# An antibody Fv against the helix and strand surface of HPr

This site on the phosphocarrier protein HPr from Eubacteriales poses a mixed chemical problem. A helical patch rich in flexible, nonpolar methionine lies beside a strand bearing polar groups, and the antibody's loops have to accommodate both. All structures and binding effects here are computed predictions, and none is an experimental measurement.

Target sequence: MTTRKVIAADIESRYEAPGAELVRIACQFQSRIMLKSGDMHINAKSIMGMMAFRPSKGMEIEITAEGDDEEEAVIGIEAFLKNDQVR

Starting Fv: VH: QVQLQQSGPRLVRPSQTLSLTCAISGDSISSSPYAWSWIRQSPSRGLEWLGRTFYSYPWFNDYAVSVKSRITVNPDTSRNQFTLQLNSVTPEDTALYYCAREEFGNPLDGTYLAYWGQGTLVTVSS VL: QSALTQPASVSGSPGQSITISCTGTSSFDIGYNAVSWYQQHPDKAPKVLLYEDSKRPSGVSSRFSGSKSGNTASLTISGLQAEDQADYHCSSFDDDDRIVFGGGTKLTVL

Folding the sequences together gives this model.
Amino acid sequence: MTTRKVIAADIESRYEAPGAELVRIACQFQSRIMLKSGDMHINAKSIMGMMAFRPSKGMEIEITAEGDDEEEAVIGIEAFLKNDQVR
Amino acid sequence: QVQLQQSGPRLVRPSQTLSLTCAISGDSISSSPYAWSWIRQSPSRGLEWLGRTFYSYPWFNDYAVSVKSRITVNPDTSRNQFTLQLNSVTPEDTALYYCAREEFGNPLDGTYLAYWGQGTLVTVSS
Amino acid sequence: QSALTQPASVSGSPGQSITISCTGTSSFDIGYNAVSWYQQHPDKAPKVLLYEDSKRPSGVSSRFSGSKSGNTASLTISGLQAEDQADYHCSSFDDDDRIVFGGGTKLTVL
């Protein structure tokens, strides 16, 4: 199990639907991926959960992944949230 | 208070399209974080969730596997309503149809059907 | 057949407690997914009683309680009253967020 905290960059300026794009990225991994911010926690592969979670600039997000590719999953999610070149 | 009012025909012939409308009062269909669903109920199949529409930058749909090839759920933001279309109906589609609003619980893990329409009995028969 | 199994009927006397079970299958495990419960009187739409296994919406009596252990959720009604006579439905989700209902349980109050 791998856990990492990140502060989201201005991802809304790059993507019309940052939540949907985050779900697409999360679905590329086999690991179970959970996102937490304050009292909110969701499965990163849930488009319904993203409707309420709404990752946005300045949000502190804890990424937890568990599975065979858990380290790659955390790196991929973190890169997206930091406005990295994952496109 | 949110209220859901259904309308639509109650008799549909086999092979035709079943169409129902759910009008929303007391809140906007674009309100977040809600989803807008259709459910049906019959003696042989019980309650059966059919599908939803929801806004998450942009609008998305999820459909039950059993009807995925025949169903469409559309929002109409200008009229504050959403519709069900079910193509190529058979007598097995005879049921009491409900619309509903899905709401997240806390801690945002899944939804529940908080508000329901009054129900529309649709008969599919020649 | 439903992926969530409920008893077809249960009965109890006024003042007693009864429990209605809702069990998933090996391919539909509810241990990780929230369970909701709905009450439905004859000729009425269902009404939510519980969500997230045990949480009550405003206006729902504390006589209704819920629990979950492993792949089985339970609705308990204490202090059974005549107006509790109704159908009760559980629901949960699959991995794609599709809602699945149990087969329903008819509660008779004797």
């Amino acid at each position: 199990m791998t856990t990492r905290k990140v502060i989201a960059a201005d991802i809304e300026s790059r993507y019309e639907a940052p939540g949907a794009e985050l779900v697409r990225i999360a679905c590329q991994f086999q690991s179970r991926i959970m996102l937490k911010s304050g009292d909110m926690h969701i499965n990163a592969k849930s488009i319904m959960g993203m409707m309420a979670f709404r990752p946005s600039k300045g949000m502190e997000i804890e990424i937890t992944a568990e599975g065979d590719d858990e380290e790659e999953a955390v790196i991929g999610i973190e890169a997206f949230l930091k406005n990295d070149q994952v496109r | 208070q949110v209220q859901l009012q259904q309308s639509g025909p109650r008799l549909v012939r086999p092979s035709q399209t079943l169409s129902l409308t759910c009008a929303i009062s007391g809140d906007s269909i674009s309100s977040s974080p809600y989803a807008w669903s259709w459910i049906r109920q019959s003696p042989s199949r019980g309650l059966e969730w059919l599908g939803r529409t929801f806004y998450s930058y942009p609008w998305f749909n999820d459909y039950a596997v059993s009807v995925k090839s025949r169903i469409t759920v559309n929002p109409d933001t200008s009229r504050n309503q959403f519709t069900l279309q079910l193509n190529s109906v058979t007598p097995e589609d005879t049921a009491l149809y409900y619309c509903a609003r899905e709401e997240f619980g806390n801690p945002l893990d899944g939804t529940y059907l908080a508000y329901w329409g009054q129900g529309t009995l649709v008969t599919v028969s020649s | 057949q439903s992926a969530l199994t409920q008893p077809a009927s249960v009965s109890g006397s006024p003042g007693q407690s009864i429990t209605i079970s809702c069990t998933g299958t090996s391919s539909f495990d509810i241990g990780y997914n929230a369970v909701s419960w709905y009450q439905q009187h004859p000729d009425k739409a269902p009404k939510v009683l519980l969500y997230e296994d045990s949480k009550r919406p405003s206006g729902v009596s504390s006589r209704f309680s819920g629990s979950k252990s492993g792949n089985t959720a339970s609705l308990t009604i204490s202090g059974l009253q005549a107006e509790d006579q109704a159908d009760y439905h559980c629901s949960s989700f699959d991995d794609d967020d599709r809602i699945v209902f149990g087969g329903g349980t008819k509660l008779t109050v004797l």

Binder residues carry H: for the heavy chain or L: for the light chain, and target residues have no prefix. Numbering is sequential along each chain and follows no antibody scheme. The starting Fv is the current lead until a variant displaces it.

## The helical patch around M48 and M51

Step 1 makes the substitution H:F54W in CDR-H2, where the phenylalanine rests against I47, M48 and M51. Assessed against the target, the variant shows a predicted loss in affinity. It has no reliable modelled pose, so its contacts are unknown. The larger indole may fit poorly in the space that the phenyl ring occupies. H:F54 stays.

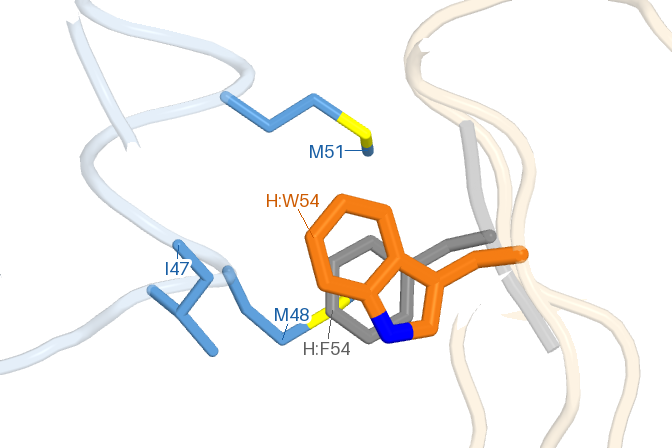
H:F54W beside I47, M48 and M51, with the old side chain in gray, the new one in orange and target residues in blue. Each close-up shows one of several predicted models, with close polar atoms joined by dashes; the text follows the consensus of the predictions, so the two can differ.

Step 2 pairs H:F104W in CDR-H3 with L:D97H in CDR-L3. The phenylalanine covers M48, G49, M51 and A52, and the aspartate hydrogen-bonds to S46. My expectation is that the pair weakens binding. The complex cannot be placed with confidence. Crowding by tryptophan against the helix is plausible, but the histidine could also be responsible. Neither substitution is kept.

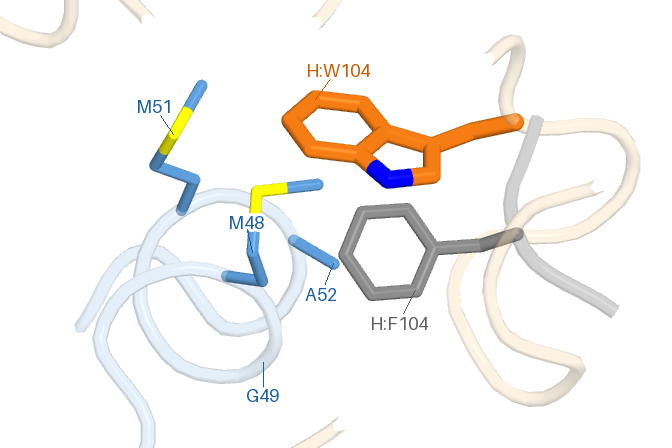
H:F104W with target residues M48, G49, M51 and A52.

Step 3 introduces H:S56Y in CDR-H2, replacing a serine that touches only M51. With this change, the binder is predicted to bind the target more readily. The tyrosine keeps M51 and reaches G19, A20, I47 and M50, while H:P107 loses contact with H41. The ring probably helps by spanning two helical segments and burying nonpolar surface beyond the reach of serine. This variant becomes the current lead.

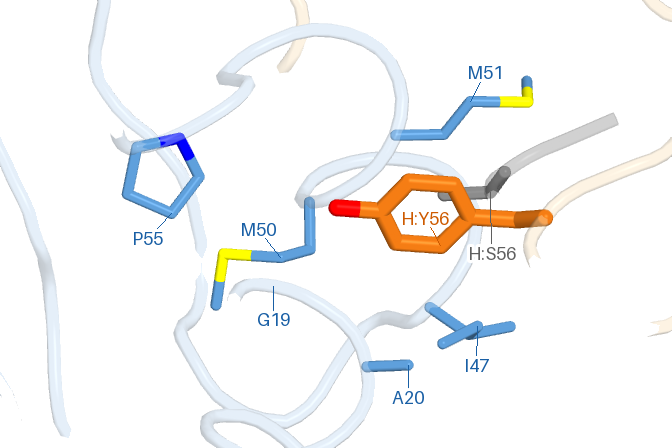
H:S56Y among G19, A20, I47, M50, M51 and P55.

## CDR-H3 and the strand around H41

Step 4 tests H:P107N. In the current lead, this proline lies against M40, I42 and A52. One would expect the variant to bind the target far more tightly than that lead does. The asparagine sits against H41, and their backbones form a hydrogen bond. Elsewhere, H:Y56 gains a hydrogen bond to the G19 backbone, H:L108 reaches F53, and H:F104 loses M51.

Proline has no amide hydrogen and restricts the shape of a loop, so replacing it plausibly lets CDR-H3 pair with the target strand. The benefit may owe as much to removing proline as to adding asparagine. H:P107N is carried forward.

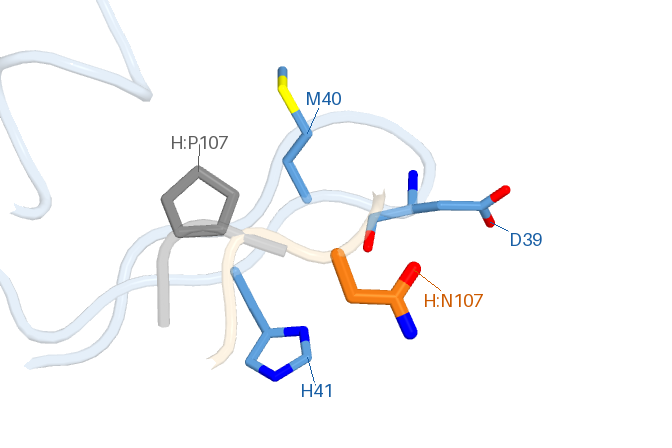
H:P107N near D39, M40 and H41, with the old binder laid onto the new pose.

Step 5 combines H:Y55G and H:N107M. The CDR-H2 tyrosine only grazes M51, whereas the asparagine contacts H41 and bonds to its backbone. For binding to the target, the combination is predicted to be strongly detrimental. No trustworthy pose is available to explain this. Glycine could loosen CDR-H2, or methionine could sit badly beside the strand, and the two effects cannot be separated here. The current lead is unchanged.

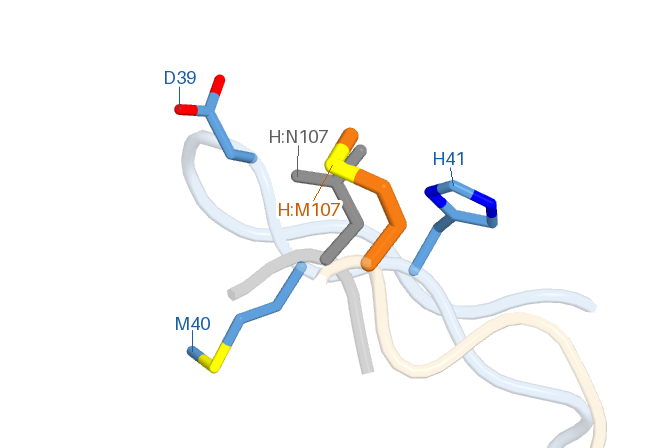
H:N107M with D39, M40 and H41.

## The interface from N43 to M51

Step 6 brings together H:F60R and L:D97M. The CDR-H2 phenylalanine touches I47, and the aspartate hydrogen-bonds to S46 while also contacting M48. Evaluated against the target, this variant gives a computed gain in affinity.

The arginine still meets I47, and the methionine lies against M48 without the bond to S46. H:A35 now touches M48, H:F104 recovers M51, and H:N106 meets D39, although H:N107 loses its backbone bond to H41. Removing a charge beside nonpolar M48 may help, as may a more positive binder facing an acidic protein. Neither substitution can take the credit alone, and both enter the current lead.

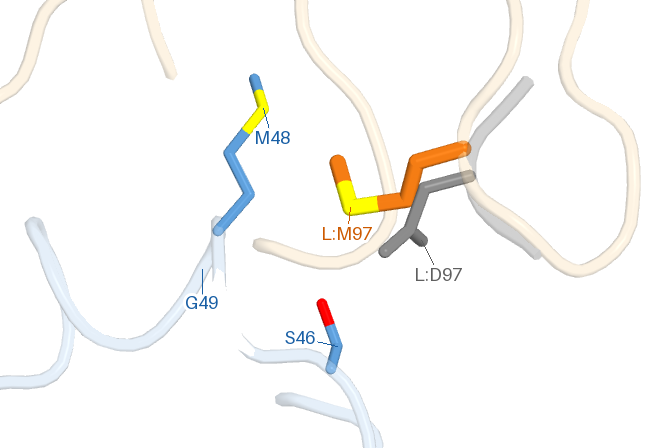
L:D97M beside S46, M48 and G49.

Step 7 makes H:D109S in CDR-H3. The aspartate lies along I42 and N43 and hydrogen-bonds to the N43 backbone. My prediction is that this substitution weakens binding. Serine merely brushes H41. H:N107 regains its backbone bond to H41, but H:N106 loses its own along with its D39 contact, and H:F104 leaves M51. The carboxylate seems to secure this end of the loop in a way that the shorter serine cannot. H:D109 is retained.

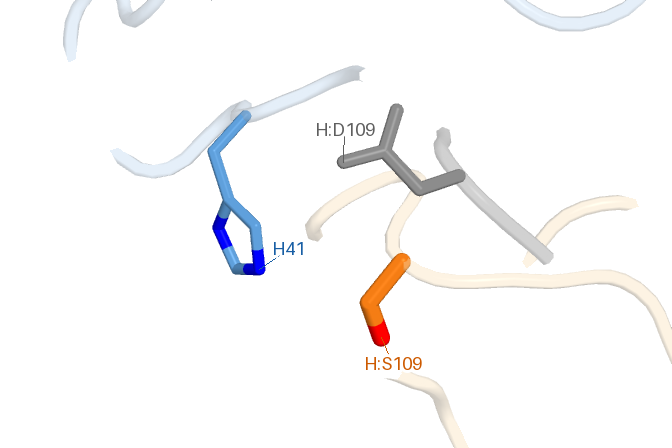
H:D109S near H41, with the old binder superimposed on the new pose.

Step 8 tests H:Y55E at the tyrosine that skims M51. With glutamate in place, the binder is expected to bind the target about as before. The new side chain is just as marginal to M51, and H:Y56 loses its contact with A17. The ring at H:55 thus appears dispensable, which suggests that the loss in step 5 comes from glycine's flexibility, from H:N107M or from both. The current lead keeps its tyrosine.

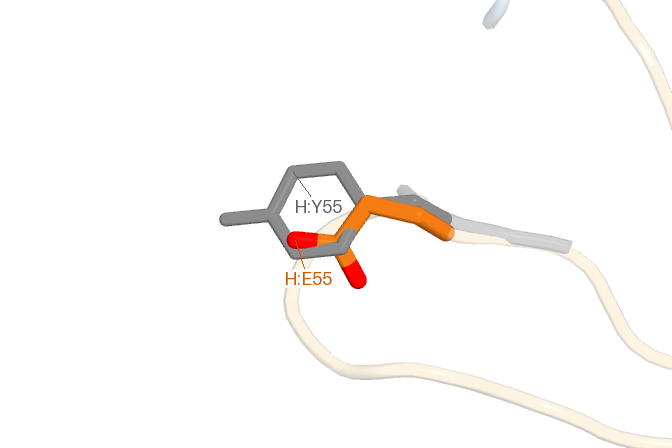
H:Y55E, with no target residue close enough to be drawn.

Step 9 couples H:D109T with L:M97E. The aspartate holds I42 and N43, including the N43 backbone bond, and the methionine touches M48. One would expect this variant to bind more weakly than the current lead.

Threonine contacts H41 instead, and glutamate restores a hydrogen bond to S46. As in step 7, H:N106 loses D39 and its backbone bond to H41, while H:N107 gains such a bond. H:A35 also parts from M48. The repeated rearrangement points to the missing aspartate, though a cost from the charge at L:97 is also possible. Both substitutions are set aside.

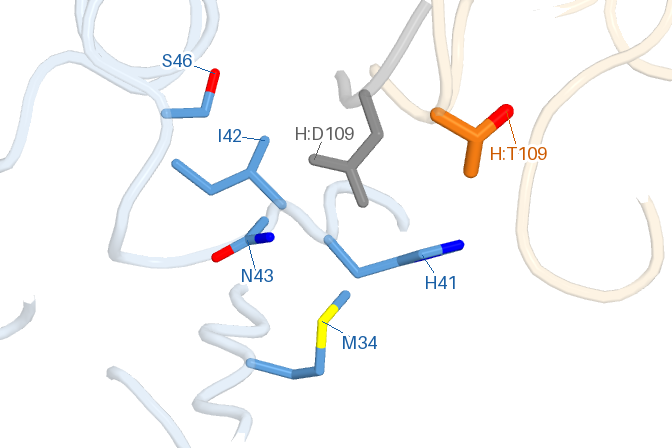
H:D109T with M34, H41, I42, N43 and S46.

## Where the strand meets the helix

Step 10 changes two neighbours with H:L108F and H:D109L. The leucine nestles among M40, H41, I42, A52 and F53 and shares a backbone hydrogen bond with H41. The aspartate continues along I42 and N43. In the prediction, the pair is severely detrimental to binding.

The pose shifts, leaving phenylalanine against A52 and R54 and the new leucine against M40. H:P33 loses M51 and A52, and H:Y56 loses M50. New light-chain contacts, including a salt bridge from L:D95 to R32, do not make up the difference. The ring may be too bulky for the space between strand and helix, and leucine at H:109 cannot form a side-chain hydrogen bond. Neither is adopted.

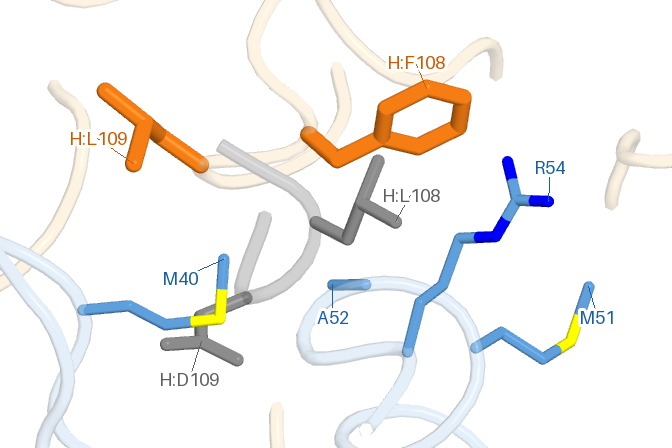
H:L108F and H:D109L near M40, M51, A52 and R54, with the old binder laid onto the new pose.

Step 11 applies H:N106G and H:N107V. The first asparagine touches D39 and pairs with the H41 backbone, and the second leans on H41. Modelled against the target, the variant shows a large loss in affinity. Glycine makes only glancing contact with M40, and valine turns to D39. H:L108 loses both its contact and its backbone bond with H41, and H:F104 loses G49. A flexible glycine next to a β-branched valine probably changes the loop shape needed for strand pairing. Both asparagines stay.

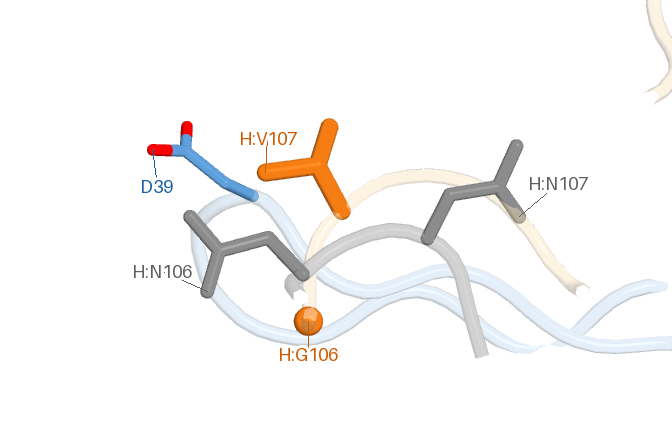
H:N106G and H:N107V near D39, with the old binder overlaid on the new pose.

## The loops surrounding the helical face

Step 12 joins H:P33N in CDR-H1 with H:Y56F. The proline rests on M51 and A52. The tyrosine spans A17, G19, A20, I47, M50 and M51 and hydrogen-bonds to the G19 backbone. I expect the pair to weaken binding greatly. The pose is too uncertain to assign contacts. Phenylalanine lacks the hydroxyl that presumably bonds to G19, and asparagine puts a polar group where proline meets nonpolar surface, so either could matter. The current lead stands.

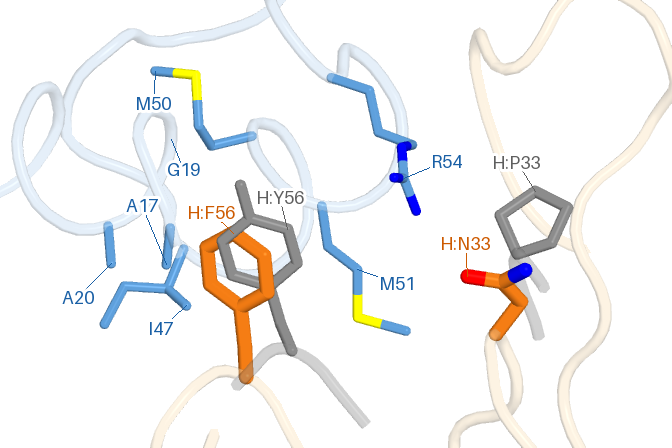
H:P33N and H:Y56F with A17, G19, A20, I47, M50, M51 and R54.

Step 13 makes H:Y34N and H:F54I. The CDR-H1 tyrosine scarcely reaches M51, while the phenylalanine sits on I47, M48 and M51. So altered, the binder is predicted to bind the target much less readily.

Isoleucine meets the same residues, and asparagine just brushes M48. However, H:P33 and H:A35 lose their hold on the helix, even as H:T111 gains M48 and L:D95 forms a salt bridge with R32. One or both aromatic rings may help seat CDR-H1 against the target. Neither substitution is carried forward.

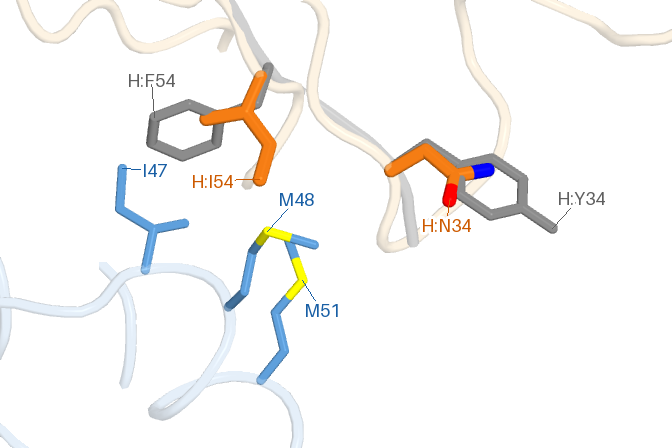
H:Y34N and H:F54I beside I47, M48 and M51, with the old binder superimposed on the new pose.

Step 14 tests L:M97S, shortening the side chain that lies against M48. One would expect this variant to bind about as tightly as the current lead. Serine makes only faint contact with S46 and M48, and H:A35 loses M48. Methionine's packing therefore seems to add little, and the gain in step 6 may instead reflect removal of the aspartate, the arrival of H:R60 or both. L:M97 remains in the current lead.

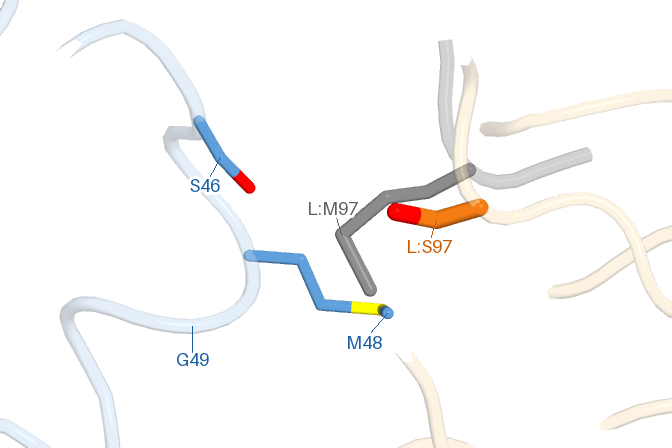
L:M97S beside S46, M48 and G49.

Step 15 combines H:P33M and H:L108M. The proline contacts M51 and A52, and the leucine links M40, H41 and I42 to A52 and F53 while bonding to the H41 backbone. For predicted binding, the combination is highly detrimental.

H:M33 keeps only A52, and H:M108 keeps only M40 and A52, without the backbone bond. H:Y56 loses A17 and its bond to G19, and H:N106 loses D39, while the light chain picks up R32. Nonpolar character alone seems insufficient at one or both positions, where the compact original side chains may fit better. Both originals are kept.

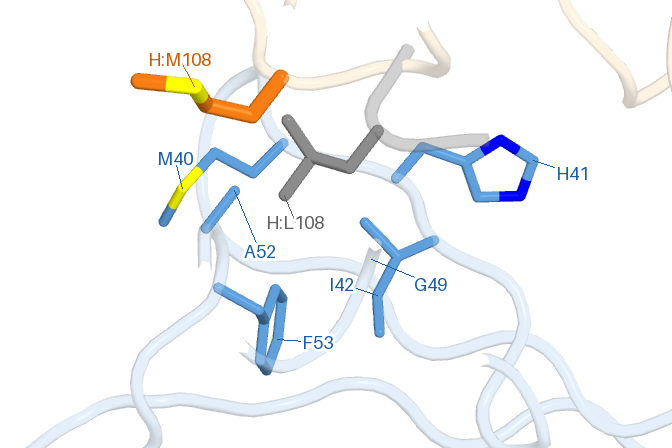
H:L108M among M40, H41, I42, G49, A52 and F53.

Step 16 makes H:F54M alone, replacing the ring that covers I47, M48 and M51. Against the target, this variant gives a large computed loss in affinity. Methionine touches the same residues, but the pose shifts. H:P33 loses A52, and H:A35 and H:R52 lose M48. New contacts, including a salt bridge from L:D96 to K45, do not compensate. Taken with the tryptophan and isoleucine variants, this suggests that the size and flat shape of the phenyl ring help position the surrounding loops. H:F54 is retained.

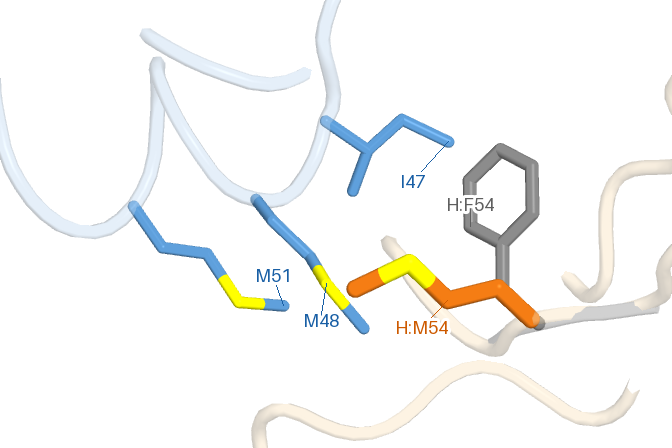
H:F54M beside I47, M48 and M51, with the old binder laid onto the new pose.

## The interface as a whole

The best design in the series is the lead from step 6, which carries H:S56Y, H:F60R, H:P107N and L:D97M. It is predicted to bind far better than the starting Fv, and its interface is modelled with confidence.

Final Fv: VH: QVQLQQSGPRLVRPSQTLSLTCAISGDSISSSPYAWSWIRQSPSRGLEWLGRTFYYYPWRNDYAVSVKSRITVNPDTSRNQFTLQLNSVTPEDTALYYCAREEFGNNLDGTYLAYWGQGTLVTVSS VL: QSALTQPASVSGSPGQSITISCTGTSSFDIGYNAVSWYQQHPDKAPKVLLYEDSKRPSGVSSRFSGSKSGNTASLTISGLQAEDQADYHCSSFDDDMRIVFGGGTKLTVL

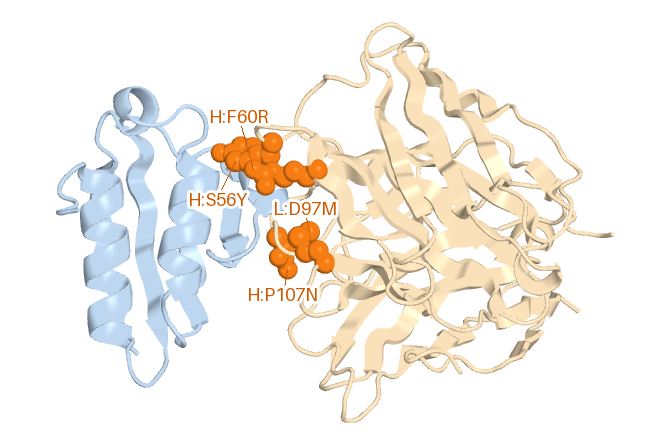
The final complex, with HPr in pale blue, the binder in pale orange and the side chains that differ from the start as orange spheres.

On the helical face, the predictions favor well-fitted rings: phenylalanine at H:54 over I47, M48 and M51, and tyrosine at H:56 reaching across to G19 and A20. H:P33 and H:F104 complete this nonpolar cover, although the evidence for each comes only from paired substitutions.

Along the strand, the predictions favor a CDR-H3 that can pair with the backbone of H41. In the final design, asparagines occupy H:106 and H:107, and the backbone bonds come from H:N106 and H:L108. That leucine also fills the space between strand and helix, while aspartate at H:109 bonds to the N43 backbone.

The margins look more tolerant. H:55 accepts tyrosine or glutamate, and with arginine at H:60, an uncharged methionine or serine serves about equally at L:97. The predictions argue against proline at H:107, against giving up the aspartate at H:109, and against a larger or more flexible side chain at H:54. They also disfavor trading the central packing and strand pairing for salt bridges at the edge of the site.